A minibinder against a DUF1826 domain-containing protein

The target, a DUF1826 domain-containing protein from Brevundimonas sp., had the sequence: MLLAIAPTTPSSLVVSGDAPSVVAELARDEVAAVVWTRPNPCVDEGYPAYAEPMRDEWRGLPSWLEADLELLSGLVRIATGVVEVRVRLETAIERTCPRFHQDAVRLRLLTTYRGPGVEWTCASGQGPIGQAGTGAVVLMKGRDWPTRARPLLHRSPKASRARPRWVLALDPVTPVRPAQS

The starting design, a 75-residue minibinder, was: SVEIFPRSPSDPDSSSSDEGNELIVRFDEDEEALNDAAVLAYKGFLKLNGKEAPKSLTDDELLALAKRFIDSLFN

Folding the sequences together gives this model.
């Protein structure tokens, strides 16, 4: 039986709220992740025809998805100060990563438009498992966050061909080897 | 402009979809990168709520509204 984690735990490393202002909590060193609980913006019912290949532009996306990408990429840029954002939009027909892990990025934004949201737990692995609702926005500090936040491990939930997950991931691009400019 | 980069994360949530594409979105406003991000976020937020910024707004007026939106998030 999976028990829901309390939605607001101000003394814990995950802060939840139903307003986008919860994003500001990322400034606190003890906060590993924030969860913005919101109504799912996805109004489509089918498998998105635009999942691949998305080479170099957002052409042909539904207007709700374009709006969400504008909003969420803006939030990532503001939270980290970067000018480039990596966007992945994926349909998962199986559990893609069953092990709890932390990514080697500064920050990862995840939202799930279809199917269950990401699962998380504390670094000890012995705490309760939290889970985002469909449509909720989760911003998780990664290993490369400038100040060492408390680690939070996450994993993908179950998905199947009959009930695929449709997931958006946004990462700030950390300049490792800038172009010759 | 937008640049395509190879898939690089070793253990992402999407590891089972190796054919998946990554899209790097670059926003080309060096001198006003934060202002651009604020305006983008504000416009996206309005669209998600079935609204648009009035077309009569000047760029400076739009930016002021966008900054107030961002301030309400980070206040």

The site on the target combined helices with a β-strand. The helical part ran from Trp64 to Ala79, mixing nonpolar residues such as Leu71, Leu75 and Ile78 with the charged Glu70 and Arg77, and extended to Pro20, Val23 and Ala24. The strand ran from Glu84 to Thr91, near a loop bearing Trp58. Every structure and effect described here was computed rather than measured.

In the first step, it seemed from the prediction that isoleucine 4 to threonine with leucine 40 to valine left affinity about where it was. These positions lay in the binder's first strand and first helix, respectively. Neither design could be placed reliably on the target, so contacts offered no explanation. The start remained the parent sequence, the best design so far and the basis for the next mutation.

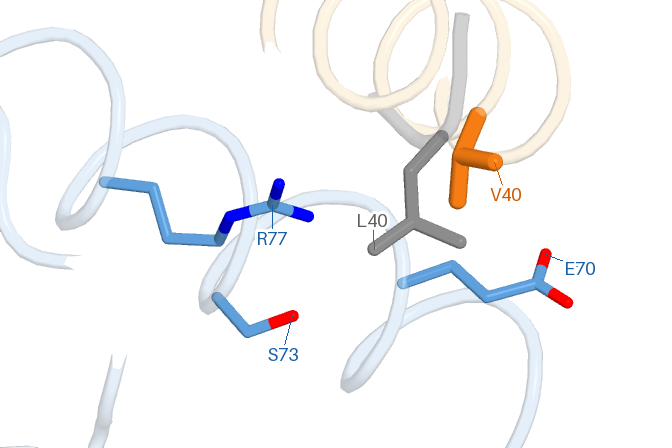
Leucine 40 to valine near target Glu70, Ser73 and Arg77, with the old side chain gray, the new one orange and target residues blue. Here and below, any dashes link polar atoms that lie close in one sampled model; a bond that most other predictions lack is treated as absent in the text.

Leucine 73 to valine, in the binder's second helix, greatly strengthened the modelled interface. The binder now took a defined position, with Val73 against target Pro20 and Val23 and its backbone hydrogen-bonded to that of Ala24. A side chain branched close to the backbone may have suited this patch better than leucine did. The variant became the parent sequence.

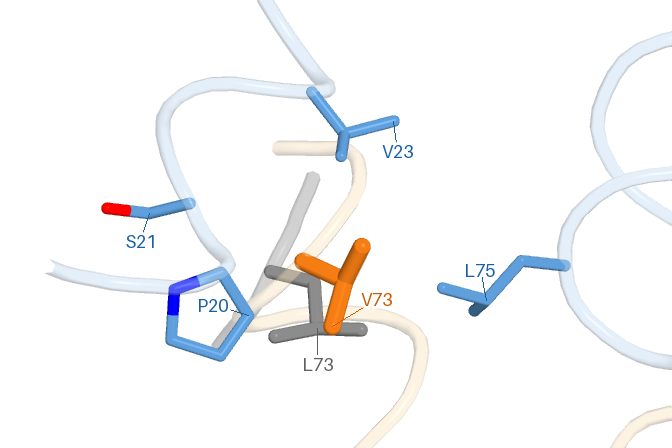
Leucine 73 to valine near target Pro20, Val23 and Leu75.

Introducing phenylalanine 45 to lysine into the first helix sharply decreased predicted affinity. The ring had rested on target Pro20 and Leu71, whereas lysine found no lasting partner, probably because a charged side chain suited that nonpolar surface poorly. The binder shifted, gaining contacts with target Ser73 but losing contacts with Arg77.

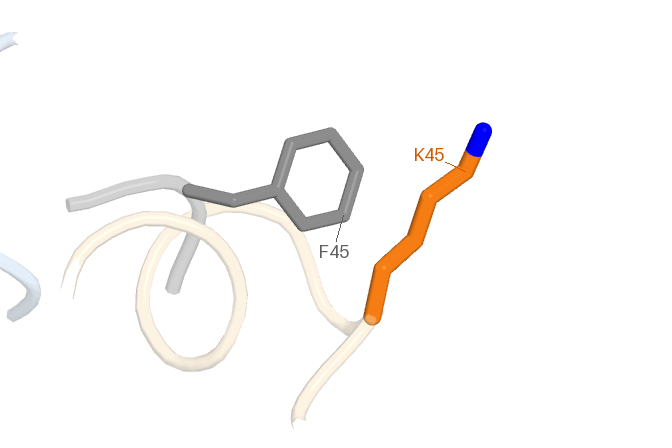
Phenylalanine 45 to lysine, with the two binders superimposed.

Alanine 37 to methionine, within the same helix, strongly disfavored computed binding. The alanine methyl group had fitted against target Arg77 and Ile78, and with methionine no reliable complex emerged. There was presumably too little room for a long side chain.

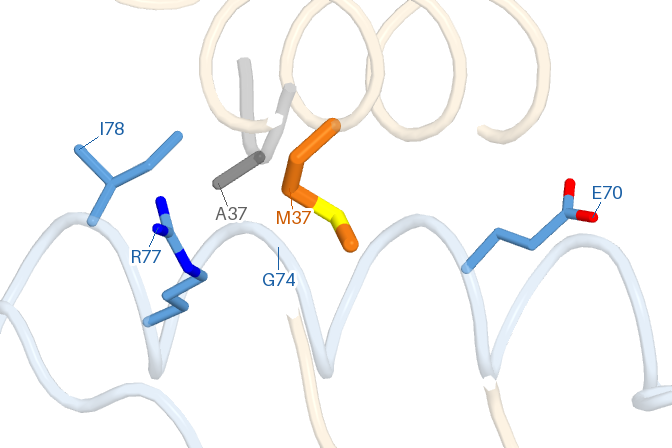
Alanine 37 to methionine near target Gly74, Arg77 and Ile78.

Alanine 41 to isoleucine appeared to leave predicted affinity far lower. Alanine had touched target Leu71, while isoleucine met Ser21, Val23, Leu75 and Ile78 from a displaced position. The added bulk probably forced the helix out of its seat, a cost that new nonpolar contacts did not repay.

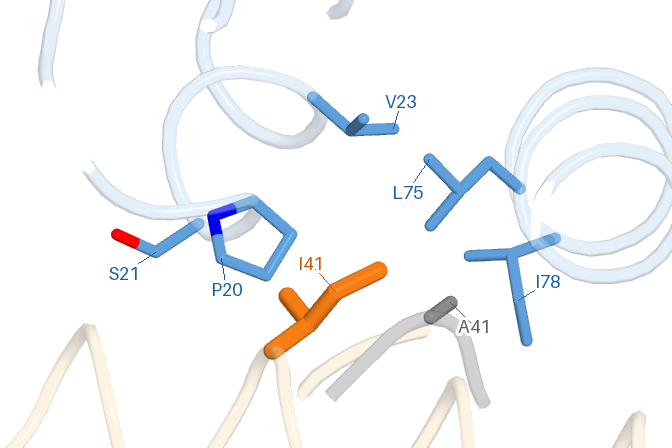
Alanine 41 to isoleucine in superimposed binders, near target Val23, Leu75 and Ile78.

According to the model, proline 12 to arginine with leucine 48 to histidine greatly weakened the interface. The binder's Pro12, in a loop, had made no persistent contact, but its Leu48 had lain against target Trp64, Ala67 and Asp68. The variant had no dependable placement. Loss of leucine packing was a plausible cause, although neither mutation was tested alone.

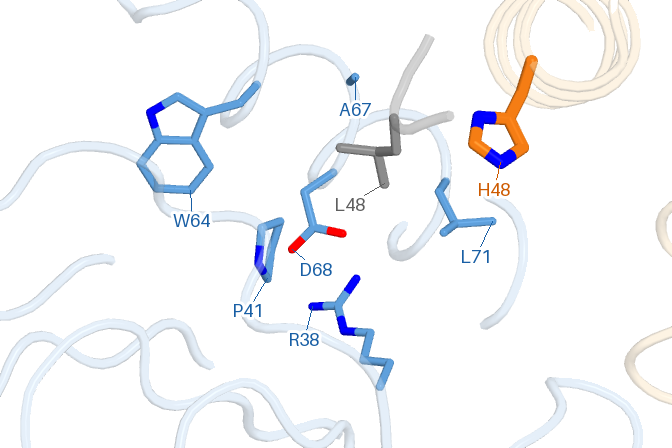
Leucine 48 to histidine in superimposed binders, near target Trp64, Ala67 and Asp68.

Changing phenylalanine 74 to leucine in the second helix greatly decreased expected affinity. The ring had spanned target Val23, Leu75, Ile78 and Ala79, whereas leucine reached only Ile78 and Ala79. Although the binder's Val73 picked up target Leu75, this patch seemed to need the breadth of a ring as well as nonpolar character.

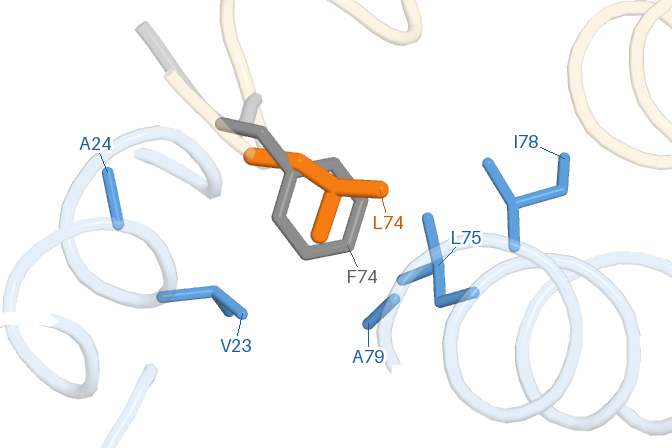
Phenylalanine 74 to leucine near target Val23, Leu75, Ile78 and Ala79.

Leucine 23 to serine with alanine 41 to arginine strongly disfavored modelled binding. Leu23, in the binder's second strand, had touched target Trp58 and paired its backbone with Val87, while binder Ala41 had faced target Leu71. No defined complex remained. Lost nonpolar packing, a bulky charge in a tight space, or both could have been responsible.

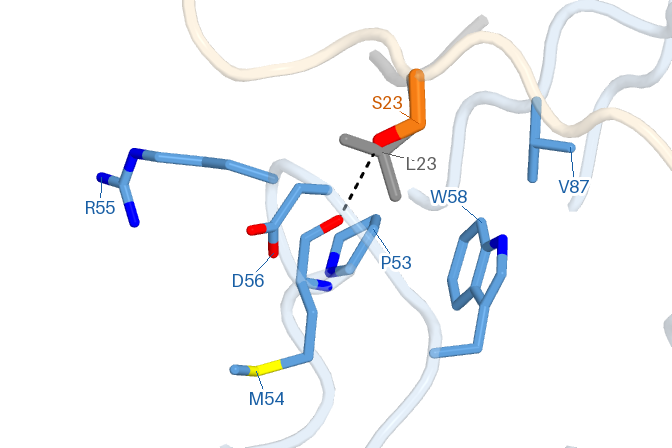
Leucine 23 to serine near target Pro53, Trp58 and Val87.

It seemed that leucine 23 to tyrosine with phenylalanine 69 to isoleucine left predicted affinity much lower. The original residues had contacted target Trp58 and Leu71, respectively, and the variant could not be positioned with confidence. Tyrosine may have crowded the strand, or isoleucine may have fallen short of its partner; this step did not separate them.

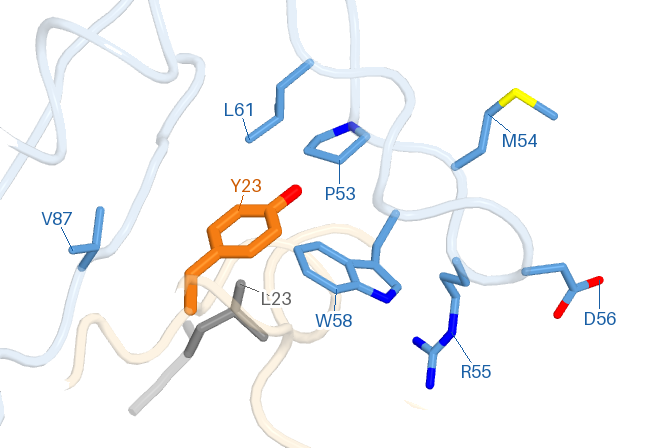
Leucine 23 to tyrosine near target Trp58, Leu61 and Val87.

In the model, glycine 44 to tryptophan severely weakened the interface. Glycine, in the first helix, had only grazed target Ala67, Glu70 and Leu71, and tryptophan left the binder without a settled position. Those light contacts probably marked a close approach of two helices, with no cavity to fill.

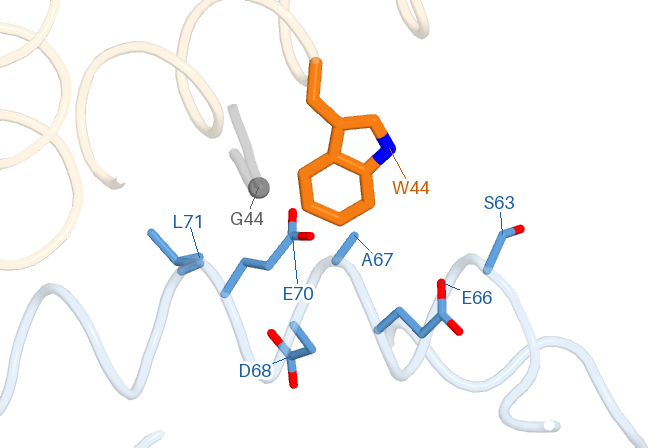
Glycine 44 to tryptophan in superimposed binders, near target Ala67, Glu70 and Leu71.

Introducing asparagine 21 to phenylalanine with leucine 40 to methionine increased predicted affinity. In the second strand, Phe21 gave up the asparagine side chain's hydrogen bond to target Leu89, but kept the backbone pairing and packing there and added Leu61. Met40 retained target Glu70 and reached Ser73. Binder Glu19 also gained a backbone hydrogen bond to target Thr91, while binder Phe27 lost packing against target Val83. Broader packing plausibly helped, though neither mutation could be credited alone. Both entered the parent sequence.

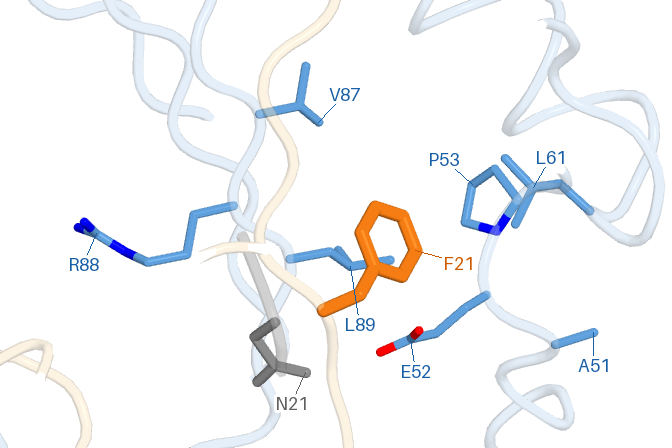
Asparagine 21 to phenylalanine near target Pro53, Leu61 and Leu89.

Arginine 26 to alanine with leucine 34 to phenylalanine had a roughly neutral influence on computed binding. Ala26 still touched target Glu84 but could not form arginine's salt bridge, while Phe34 settled on target Ile78, which leucine had only brushed. Binder Asp13 came near both an opposite charge, target Arg108, and a like one, Asp103. Gains and losses may have cancelled, and neither mutation was kept.

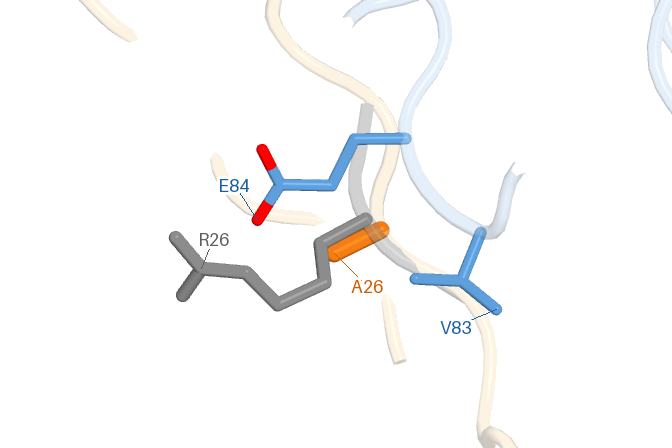
Arginine 26 to alanine near target Val83 and Glu84.

Valine 73 to histidine appeared to leave expected affinity far lower. Histidine touched target Pro20 and Ser21, without valine's packing on Val23 or its backbone bond to Ala24. Contacts elsewhere also lapsed, including that of binder Phe69 with target Leu71. The polar ring was probably a poor match for this patch.

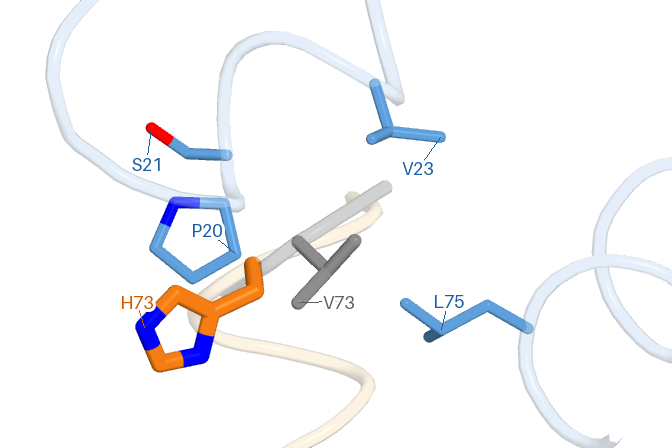
Valine 73 to histidine near target Pro20, Ser21 and Val23.

The model indicated that glycine 44 to glutamate greatly weakened the interface. Glycine's close approach to target Ala67, Glu70 and Leu71 gave way to an uncertain complex. Repulsion from Glu70 may have contributed, but uncharged tryptophan had also fared badly, making size the simpler inference.

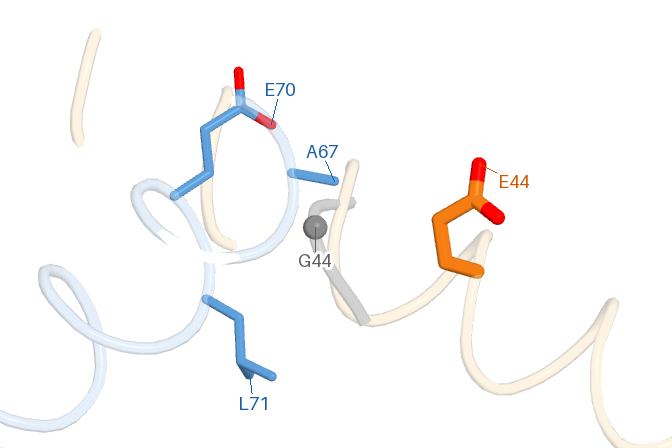
Glycine 44 to glutamate in superimposed binders, near target Ala67, Glu70 and Leu71.

Introducing glutamate 29 to lysine into the loop after the second strand decreased predicted affinity. Both side chains lay against target Val83, and binder Phe27 even regained packing there. The contacts did not explain the cost of this charge reversal.

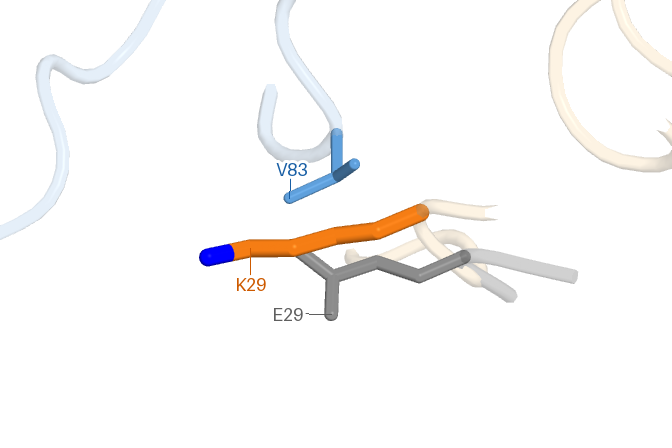
Glutamate 29 to lysine near target Val83.

Phenylalanine 27 to aspartate, within the second strand, had little influence on modelled binding. Phenylalanine had leaned on target Arg77 and shared a backbone hydrogen bond with Val83, whereas aspartate held no stable contact. The binder shifted and also lost backbone bonds to target Leu89 and Thr91, while its Leu48 gained target Leu71. Why the losses cost so little was unclear, and the parent sequence was retained.

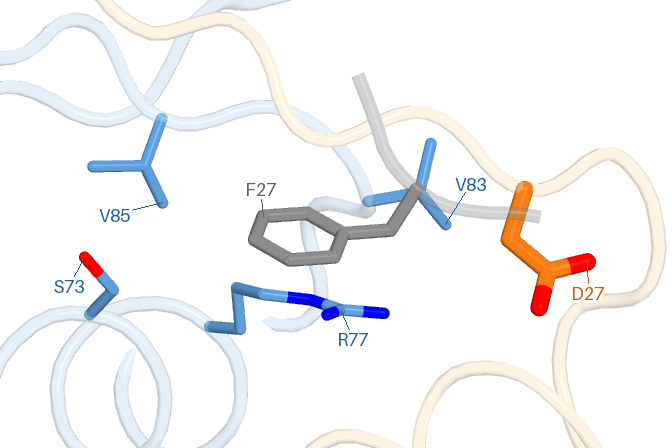
Phenylalanine 27 to aspartate near target Arg77, Val83 and Val85.

It seemed that alanine 33 to glycine, early in the first helix, left predicted affinity higher. Alanine's backbone had hydrogen-bonded to target Arg77, which glycine scarcely reached, and binder Glu22 lost a salt bridge to target Arg86. The gains lay elsewhere: binder Ile4 paired its backbone with target Asp56, and binder Phe21 and Val25 reached target Leu69 and Ser73, respectively. Glycine's small size or flexibility may have let the strands settle more closely. The mutation joined the parent sequence.

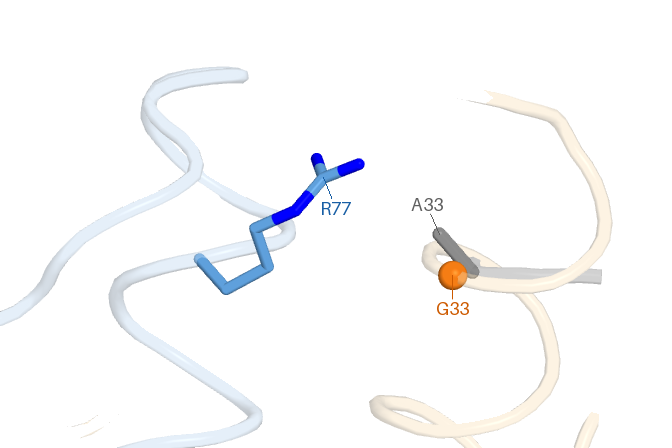
Alanine 33 to glycine near target Arg77.

In the model, valine 73 to isoleucine left the interface about as strong as before. Isoleucine touched target Pro20 and Ser21 and gave up Val23 and Ala24, just as histidine had, so these contacts alone did not explain the outcome. Taken with leucine and histidine, the result suggested a preference for a nonpolar side chain branched at the β-carbon. Valine was retained.

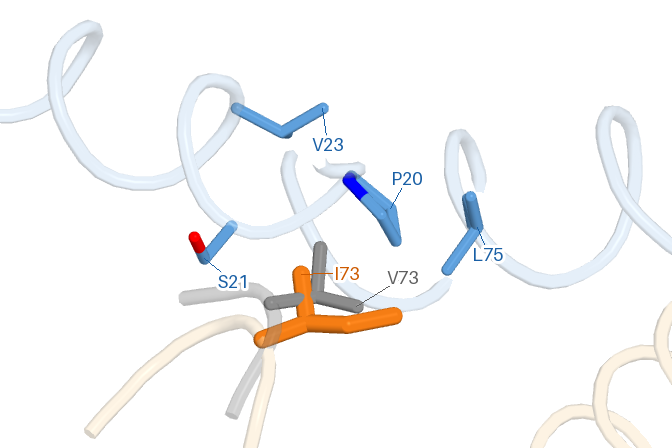
Valine 73 to isoleucine near target Pro20, Ser21 and Val23.

The best design overall combined leucine 73 to valine, asparagine 21 to phenylalanine, leucine 40 to methionine and alanine 33 to glycine. It had a confidently modelled interface and was predicted to bind far better than the start. Its sequence was: SVEIFPRSPSDPDSSSSDEGFELIVRFDEDEEGLNDAAVMAYKGFLKLNGKEAPKSLTDDELLALAKRFIDSVFN

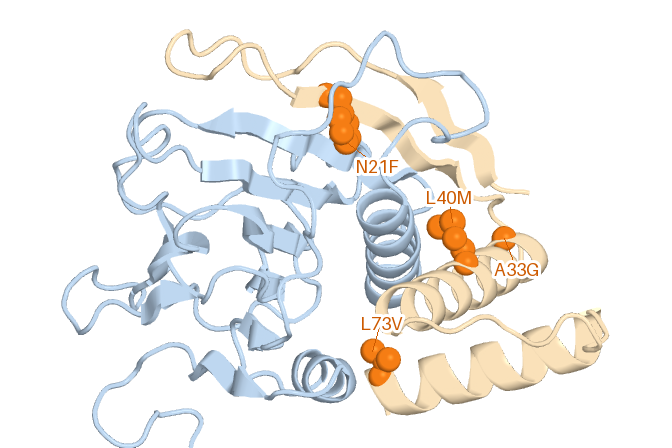
The final complex, with the target pale blue, the binder pale orange and side chains that differ from the start as orange spheres.

The predictions favored a binder that paired a strand with the target's strand and laid two helices across its helical surface. Backbone hydrogen bonds ran along binder positions 19 to 27, with the nonpolar Phe21 among target Leu61, Leu65, Leu69 and Leu89, and binder Leu23 against target Trp58. On the helices, the favored design placed large nonpolar side chains at Phe45, against target Pro20 and Leu71, and at Phe74, across target Val23, Leu75, Ile78 and Ala79, with valine or isoleucine at position 73. Binder Met40, Leu48 and Phe69 added packing, although they, like Phe21 and Leu23, were varied only in paired mutations.

Where the first helix passed close to the target, the predictions favored small residues: glycine at binder positions 33 and 44, and alanine at 37 and 41. They disfavored bulk at 37, 41 or 44, lysine at 29 or 45, leucine or histidine at 73, and trading the ring at 74 for leucine.